# Minibinder design against endoribonuclease YbeY

The target is endoribonuclease YbeY from Alphaproteobacteria.

Target sequence: MAKAALAAAVDVLALEIGEPPELSLVFTDDAHIRELNAAWRDKDKPTNVLSFPLVAMEPGAPLPPMLGDIVLACETVGREAEAEEKPFEHHLAHLIVHGFLHLLGYDHETDQQAGEMEGIERRVLAELAIPDPYR

Starting binder: QRAAEIRKFWRFLLGQFSSEEELERFYRFLREVRRRLLEKLARRDDDDDDAEEAFRKIMRELREDFGDDGGLFAPVFSEEGVEALKRMLMSART

Predicted starting complex, target first:
């Protein structure tokens, strides 16, 4: 699922991949991601995903050889998927895409930014036959 | 805060590495800083190692490994370079 989600994102964004960039996917537990969230964002609680860009990117910029890290808390992802009555794999794919877009410089601090980012996420998930997570 | 100033200095740092080999070495350096940060901060057992202190320790350690290669990394270890790296590498998004 992770590889398919990233490939779909590359397709949707029409990224030119000369040499594939490196990125790290880390699947971990709530305790580990809680410590990272506290240290990096001052929020002492678990979260479903954290993205750590290695490079200061803007959307649309050429891809550097290394993008950064995406860290996912499998326990939180599982609980959220169950609560929303969706397959674990669908929720995981969405969060991988979400984290990947952060590595590329997308964000959601304004309504316009959120709309753009969510629109890309919907298109990527549609290529994977995953229902729209935003309804 | 000056996001535009950070990006300008980031482009300056990248410009110091003129060959593919030099750029690859710089990206290996960045990956190593990030790896050590994630490892140190994920293993917090007390309050003494905040994120900035951990970053400074890591930069001092890596200066010994990277700082003597003919000055290639001198701009990276300058006051401006360390600050730009801190601001870039210490950000996380959710």
């Amino acid at each position: 699922m992770a590889k398919a989600a990233l490939a779909a994102a590359v397709d949707v964004l029409a990224l030119e991949i000369g040499e594939p960039p490196e990125l790290s996917l880390v699947f971990t537990d709530d305790a580990h991601i809680r410590e990272l969230n506290a240290a990096w964002r001052d929020k002492d609680k678990p979260t479903n995903v954290l993205s750590f860009p290695l490079v200061a990117m803007e959307p649309g910029a050429p891809l550097p050889p290394m993008l950064g890290d995406i860290v996912l808390a499998c326990e939180t992802v599982g609980r959220e998927a169950e609560a929303e009555e969706k397959p674990f794999e669908h929720h995981l794919a969405h969060l991988i895409v979400h984290g990947f877009l952060h590595l590329l410089g997308y964000d959601h601090e304004t309504d316009q930014q959120a709309g753009e980012m969510e629109g890309i996420e919907r298109r990527v998930l549609a290529e994977l036959a995953i229902p729209d997570p935003y309804r | 805060q000056r996001a535009a100033e950070i990006r300008k200095f980031w482009r300056f740092l990248l410009g110091q590495f003129s060959s593919e080999e030099e750029l690859e070495r710089f990206y290996r350096f960045l990956r190593e800083v990030r790896r050590r940060l994630l490892e140190k901060l994920a293993r917090r057992d007390d309050d003494d190692d905040d994120a900035e202190e951990a970053f400074r320790k890591i930069m001092r350690e890596l200066r010994e490994d990277f700082g003597d290669d003919g000055g290639l990394f001198a701009p990276v270890f300058s006051e401006e370079g360390v600050e730009a790296l801190k601001r870039m590498l210490m950000s996380a998004r959710t």

All structures and outcomes here are computed, and none has been measured in an experiment.

## 1. R34T and L38E

With R34T and L38E, the candidate underperforms the starting design by a wide margin in silico, and no reliable bound structure emerges. In the parent, binder Arg34 forms a salt bridge with target Asp69, while Leu38 rests against target Trp40 and Phe52. Putting a carboxylate against those rings is plausibly costly, though the two changes cannot be separated.

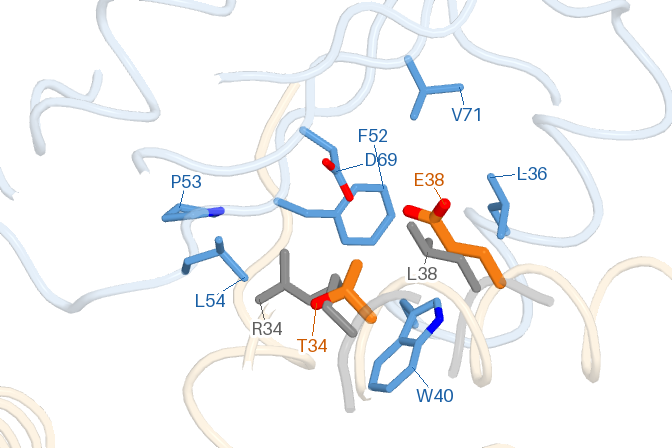
R34T and L38E near target Trp40, Phe52 and Asp69, with old side chains gray, new ones orange and target residues blue. Here and below, any dashes link polar atoms that lie close in one sampled model; the discussion ignores those that don't recur across predictions.

## 2. L38M, R93Y and T94V

Together, L38M, R93Y and T94V are predicted to stabilize the complex. Binder Met38 keeps the contacts with target Trp40 and Phe52. In the binder's tail, Tyr93 trades a salt bridge to target Asp107 for packing against Pro53. Val94 gives up threonine's hydrogen bonds to target Thr47 and Val49, while its backbone bonds to His98 as well as His102 and His108. Nonpolar packing may compensate for the lost polar contacts. This candidate becomes the parent.

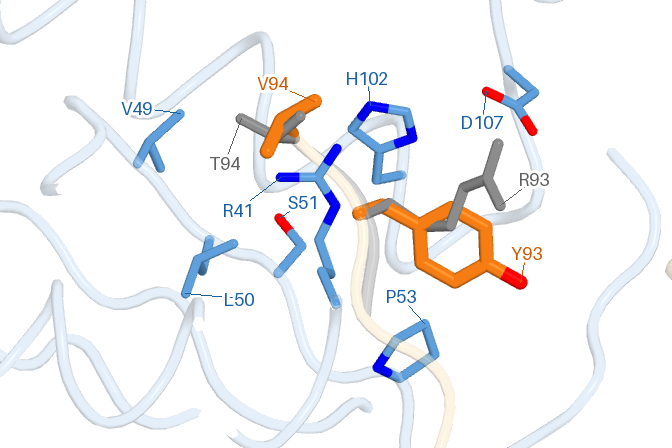
T94V and R93Y with target Arg41, Val49, Pro53, His102 and Asp107.

## 3. A92E and Y93E

The A92E and Y93E candidate is predicted to bind far more weakly, and its placement on the target is uncertain. The parent's Ala92 nestles against target Trp40, Arg41 and Phe52, and its Tyr93 lies on Pro53 and His102. Two acidic side chains probably suit these ring-lined surfaces poorly. The parent stays.

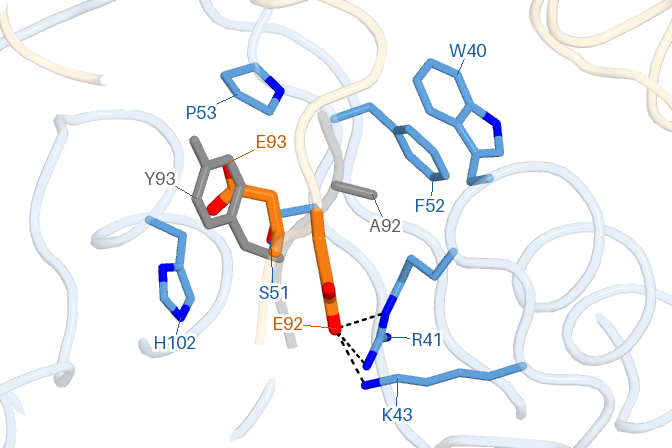
Y93E and A92E beside target Trp40, Arg41, Phe52, Pro53 and His102.

## 4. A3R and R34Q

A3R with R34Q strongly outperforms the parent in silico. Binder Ala3 has no consistent partner, whereas Arg3 reaches from helix 1 to hydrogen-bond with target His102 and the Tyr106 backbone, and lies against Gly105 and Asp107. In helix 2, Gln34 loses the salt bridge to target Asp69 but retains the Phe52 backbone bond and Leu54 contact. The new arginine anchor is a plausible source of the gain. Both changes are carried forward.

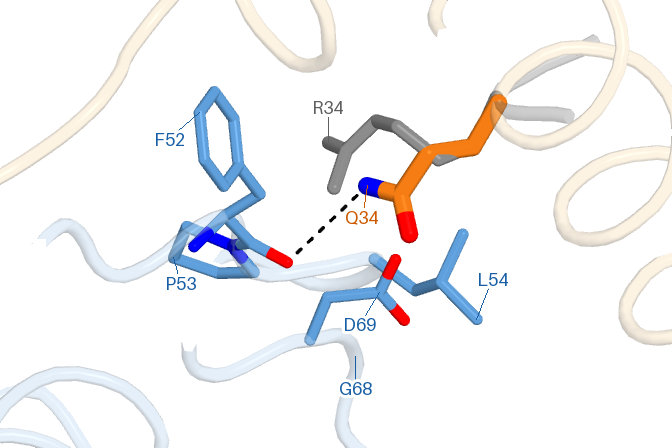
R34Q with target Phe52, Pro53, Leu54 and Asp69.

## 5. M38L and A51T

M38L and A51T leave predicted binding essentially unchanged. Binder Leu38 covers target Trp40, Phe52 and Asp69 as methionine does, missing only Leu36. Position 51, in binder helix 3, just grazes target Ala39 with either side chain. Both substitutions appear tolerated here, and the parent is retained.

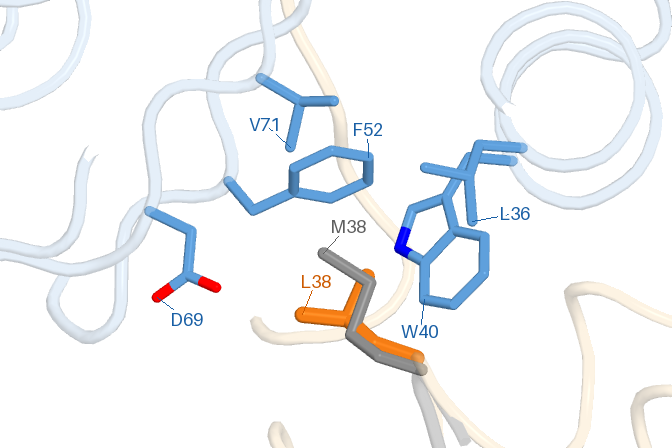
M38L among target Leu36, Trp40, Phe52 and Asp69.

## 6. R31N and M38V

Combining R31N and M38V is predicted to destabilize the complex severely. Binder Asn31 still touches target Met66 but loses the salt bridge to Glu22. Val38 reaches only target Trp40, leaving Leu36, Phe52 and Asp69 behind. Both side chains seem too short for their sites, and neither change is kept.

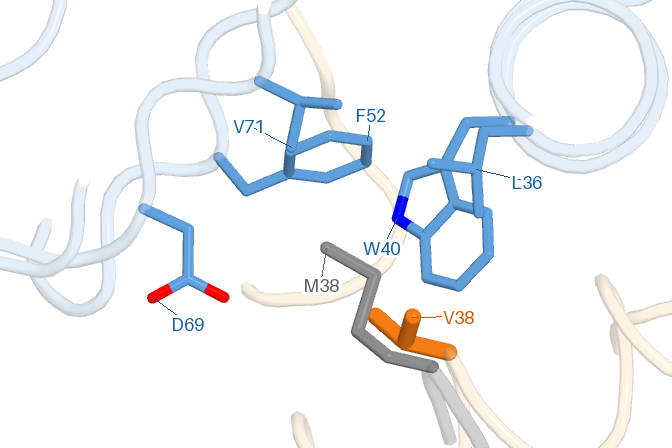
M38V facing target Leu36, Trp40, Phe52 and Asp69.

## 7. E24R, M38L and A42L

The candidate carrying E24R, M38L and A42L falls far below the parent in silico. Binder position 24 has no regular target contact before or after. Leu42 presses on target His32 and Leu36, where alanine only skims the surface. Meanwhile, binder Leu38 touches only target Phe52, and Leu41 loses target Ala39. Since M38L is tolerated in candidate 5, the added bulk at 42 may be levering helix 2 away. The parent stands.

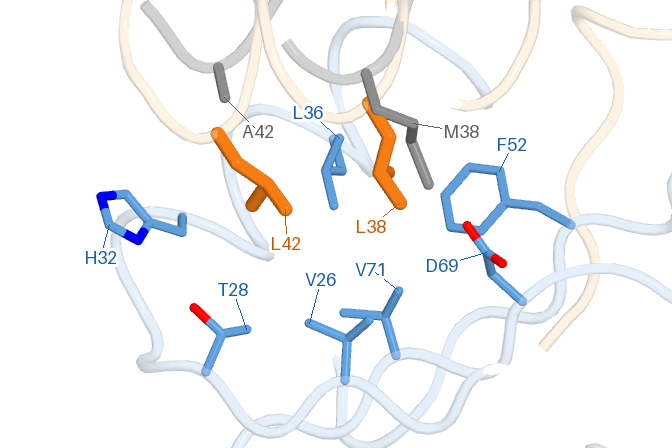
M38L and A42L near target His32, Leu36, Phe52 and Asp69.

## 8. R11I, Q34E and V94A

R11I, Q34E and V94A yield a binder predicted to bind much more weakly. Its Ile11 cannot keep arginine's salt bridge to target Glu58. Glu34 loses the bond to the target's Phe52 backbone and brings a negative charge close to Asp69. Ala94 preserves the backbone bonds to the target histidines but no longer contacts Arg41. Any of these losses could contribute, and the parent remains.

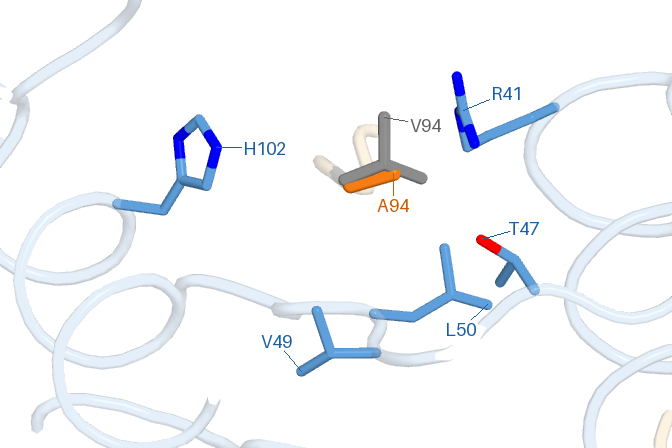
V94A with target Arg41, Thr47, Val49 and His102.

## 9. R3T and L30I

With R3T and L30I, the candidate underperforms in silico and is set aside. Binder Thr3 loses all of arginine's contacts around target His102 and Asp107. Ile30 sits more firmly on target Leu54, and binder Met88 gains contacts with Leu54, Val55 and Ala56. That extra packing apparently cannot replace the long hydrogen-bond donor at position 3.

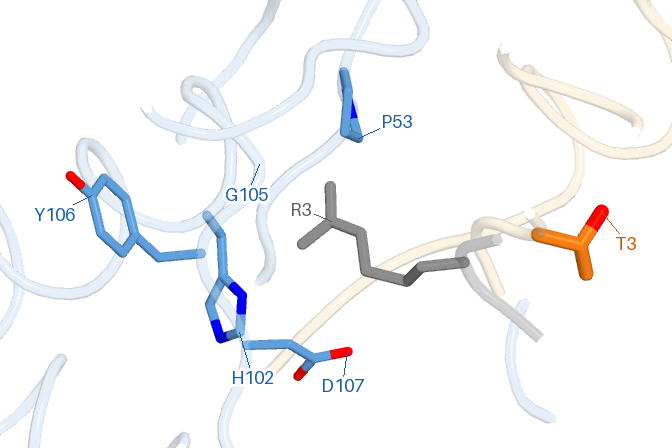
R3T opposite target His102, Gly105, Tyr106 and Asp107.

## 10. L41V and A92Y

A large destabilization is predicted for L41V with A92Y. Binder Val41 exchanges contact with target Trp40 for Leu36. Tyr92 adds packing on target Leu50 and a hydrogen bond to Arg41, but the binder's Leu89 backbone loses its bond to Trp40. The added contacts do not explain the decline, although a large ring in alanine's place may disturb the fit around target Trp40. The parent is unchanged.

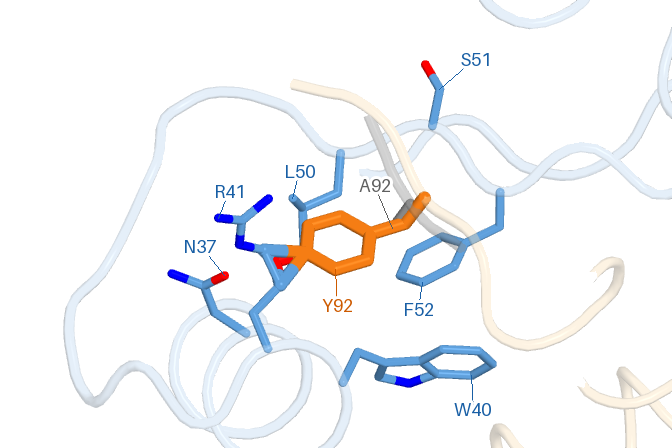
A92Y among target Trp40, Arg41, Leu50 and Phe52.

## 11. R3E, R31K and A42I

The combination of R3E, R31K and A42I underperforms heavily in silico. Binder Glu3 makes none of arginine's contacts, and nearby Arg7 loses its bonds to the target's Met57 and Gly105 backbones. Lys31 pairs with target Asp69 instead of Glu22, while Ile42 adds bulk against Glu35 and Leu36. A loosened helix 1 is one likely cost. None of these changes is carried forward.

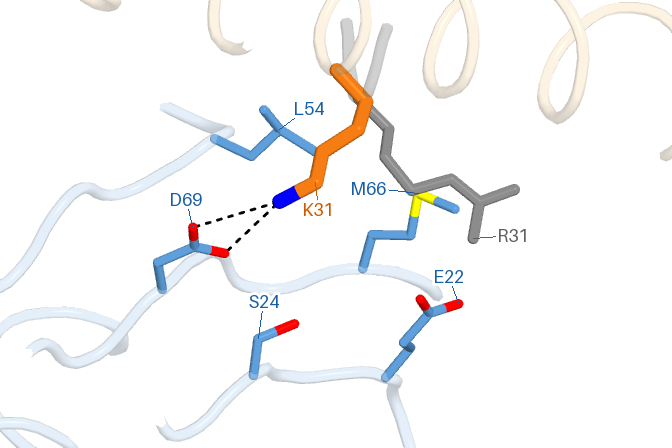
R31K with target Glu22, Met66 and Asp69.

## 12. W10S and L41V

The candidate with W10S and L41V is predicted to bind more tightly. Binder Ser10 gives up tryptophan's contact with target Val55 but hydrogen-bonds to the Ala56 backbone. Val41 touches target Glu35 and Leu36 in addition to Ala39 and Trp40. Binder Ile6, Leu30 and Ala51 also gain packing, suggesting that smaller side chains let the helices settle closer. Valine's presence here points toward A92Y as the liability in candidate 10. This design is the new parent.

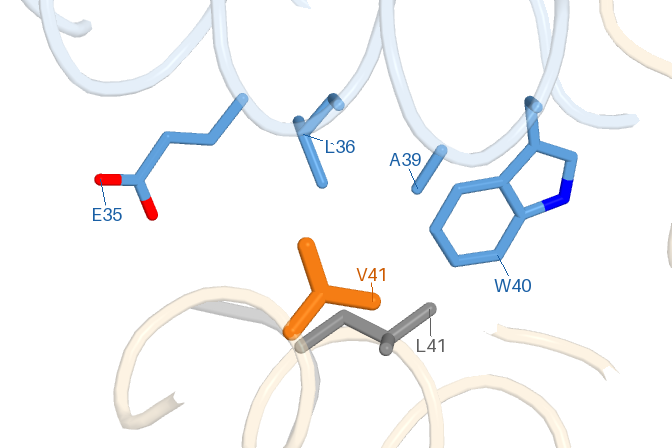
L41V against target Glu35, Leu36, Ala39 and Trp40.

## 13. L37A, A51T and M90K

L37A, A51T and M90K are together predicted to destabilize the complex. Binder Ala37 still touches target Trp40, with less side chain to offer, and Thr51 loses the contact that alanine now makes with target Ala39. Lys90 gains a hydrogen bond to the backbone of that same target residue, which seemingly fails to offset the thinner packing. The parent is kept.

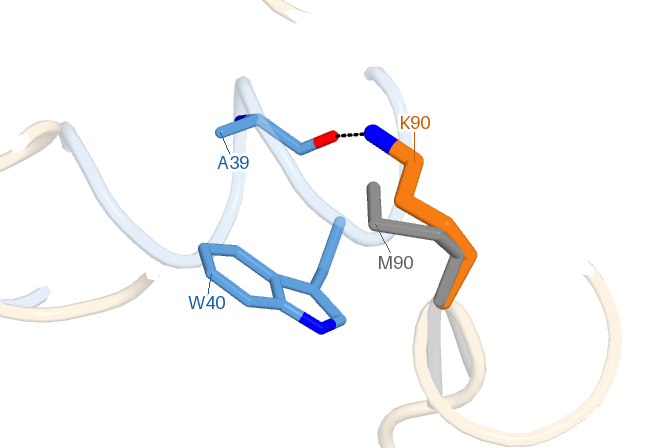
M90K beside target Ala39 and Trp40.

## 14. M88S and L89Y

Much weaker binding is predicted with M88S and L89Y, both in helix 5. Binder Ser88 loses methionine's contact with target Val55. Tyr89 spans target Leu54 and Val55 but lacks the backbone bond to Trp40, and binder Arg3 loses a bond to His102. This greasy target loop may fit the original aliphatic pair better, and the parent retains both.

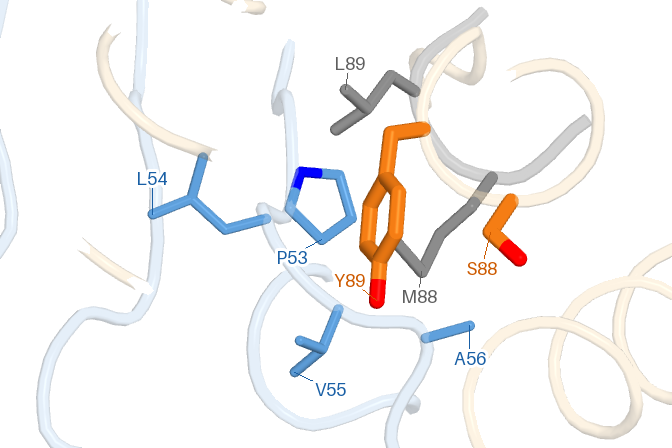
L89Y and M88S along target Pro53, Leu54, Val55 and Ala56.

## 15. R31N, M38S and S91K

With R31N, M38S and S91K, the candidate greatly underperforms in silico and has no dependable binding geometry. The changes remove binder Arg31, which pairs with target Glu22, and Met38, which covers Trp40 and Phe52. The parent's Ser91 only brushes the target. The result echoes candidate 6, which also shortens positions 31 and 38, though Lys91 may contribute. The parent stays.

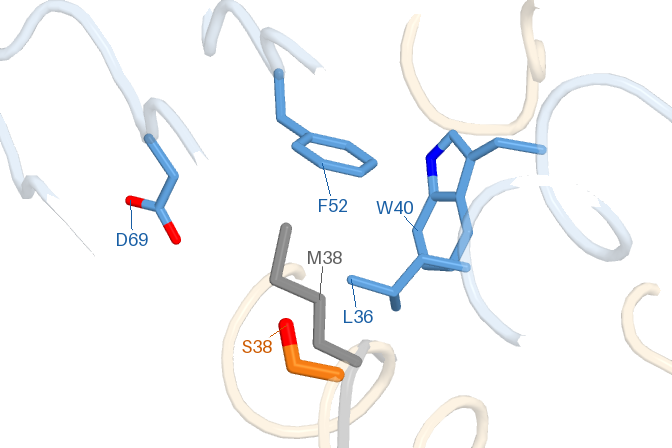
M38S, laid onto the parent's pose, with target Leu36, Trp40, Phe52 and Asp69.

## 16. Y27F and L30M

Y27F and L30M perform on a par with the parent in silico. Binder Phe27 keeps the contacts with target Val55, Pro64, Pro65 and Met66 and adds Leu54, which Met30 touches just as leucine does. The tyrosine hydroxyl appears dispensable on this nonpolar patch. The parent is retained.

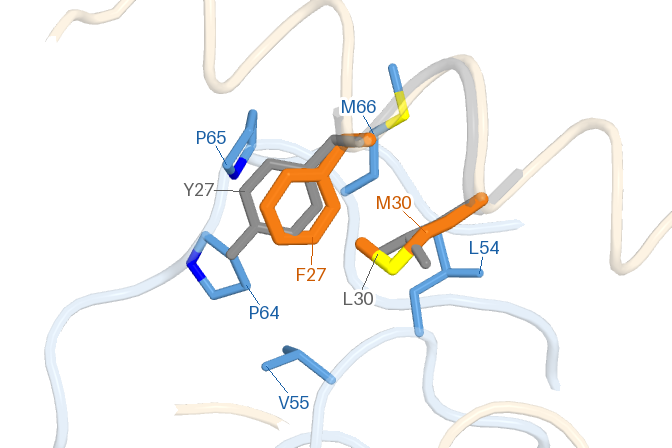
Y27F and L30M with target Leu54, Val55, Pro64, Pro65 and Met66.

## The final design and what YbeY favors

Candidate 12 is the best design overall. It carries A3R, W10S, R34Q, L38M, L41V, R93Y and T94V, has a confidently modelled interface, and is predicted to bind far more tightly than the starting design.

Final sequence: QRRAEIRKFSRFLLGQFSSEEELERFYRFLREVQRRLMEKVARRDDDDDDAEEAFRKIMRELREDFGDDGGLFAPVFSEEGVEALKRMLMSAYV

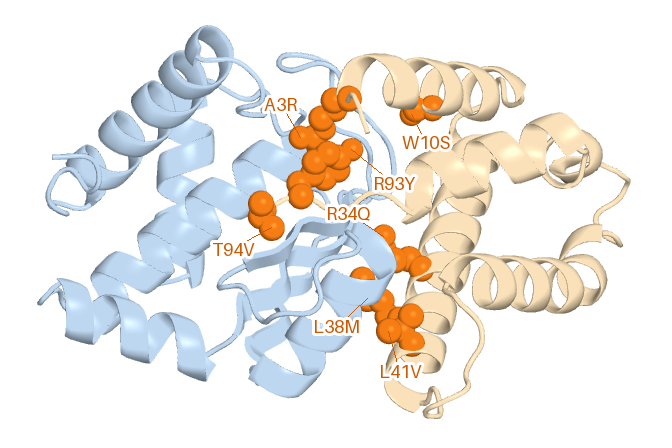
The whole final complex, with the target pale blue, the binder pale orange and side chains that differ from the start as orange spheres.

Most changes are tested in groups, so individual preferences are inferences. The predictions favor nonpolar coverage of target Trp40, Phe52 and the loop around Leu54. In binder helix 2, that means an aromatic ring at 27, leucine or methionine at 30 and 38, leucine at 37 and a compact valine at 41. Met88 and Leu89 complete this surface from helix 5.

Around it, the predictions favor binder Arg3 near target His102 and Asp107, Arg7 near Glu58, and Arg31 near Glu22. Binder Ser10 and Gln34 supply hydrogen bonds to the target's backbone. The tail does best with a small Ala92, Tyr93 against target Pro53, and Val94 presenting its backbone to target His98, His102 and His108.

The features to avoid, as judged by these predictions, are acidic residues at binder positions 3, 34, 38, 92 and 93, short side chains at 3, 31 and 38, and added bulk at 42, 89 or 92.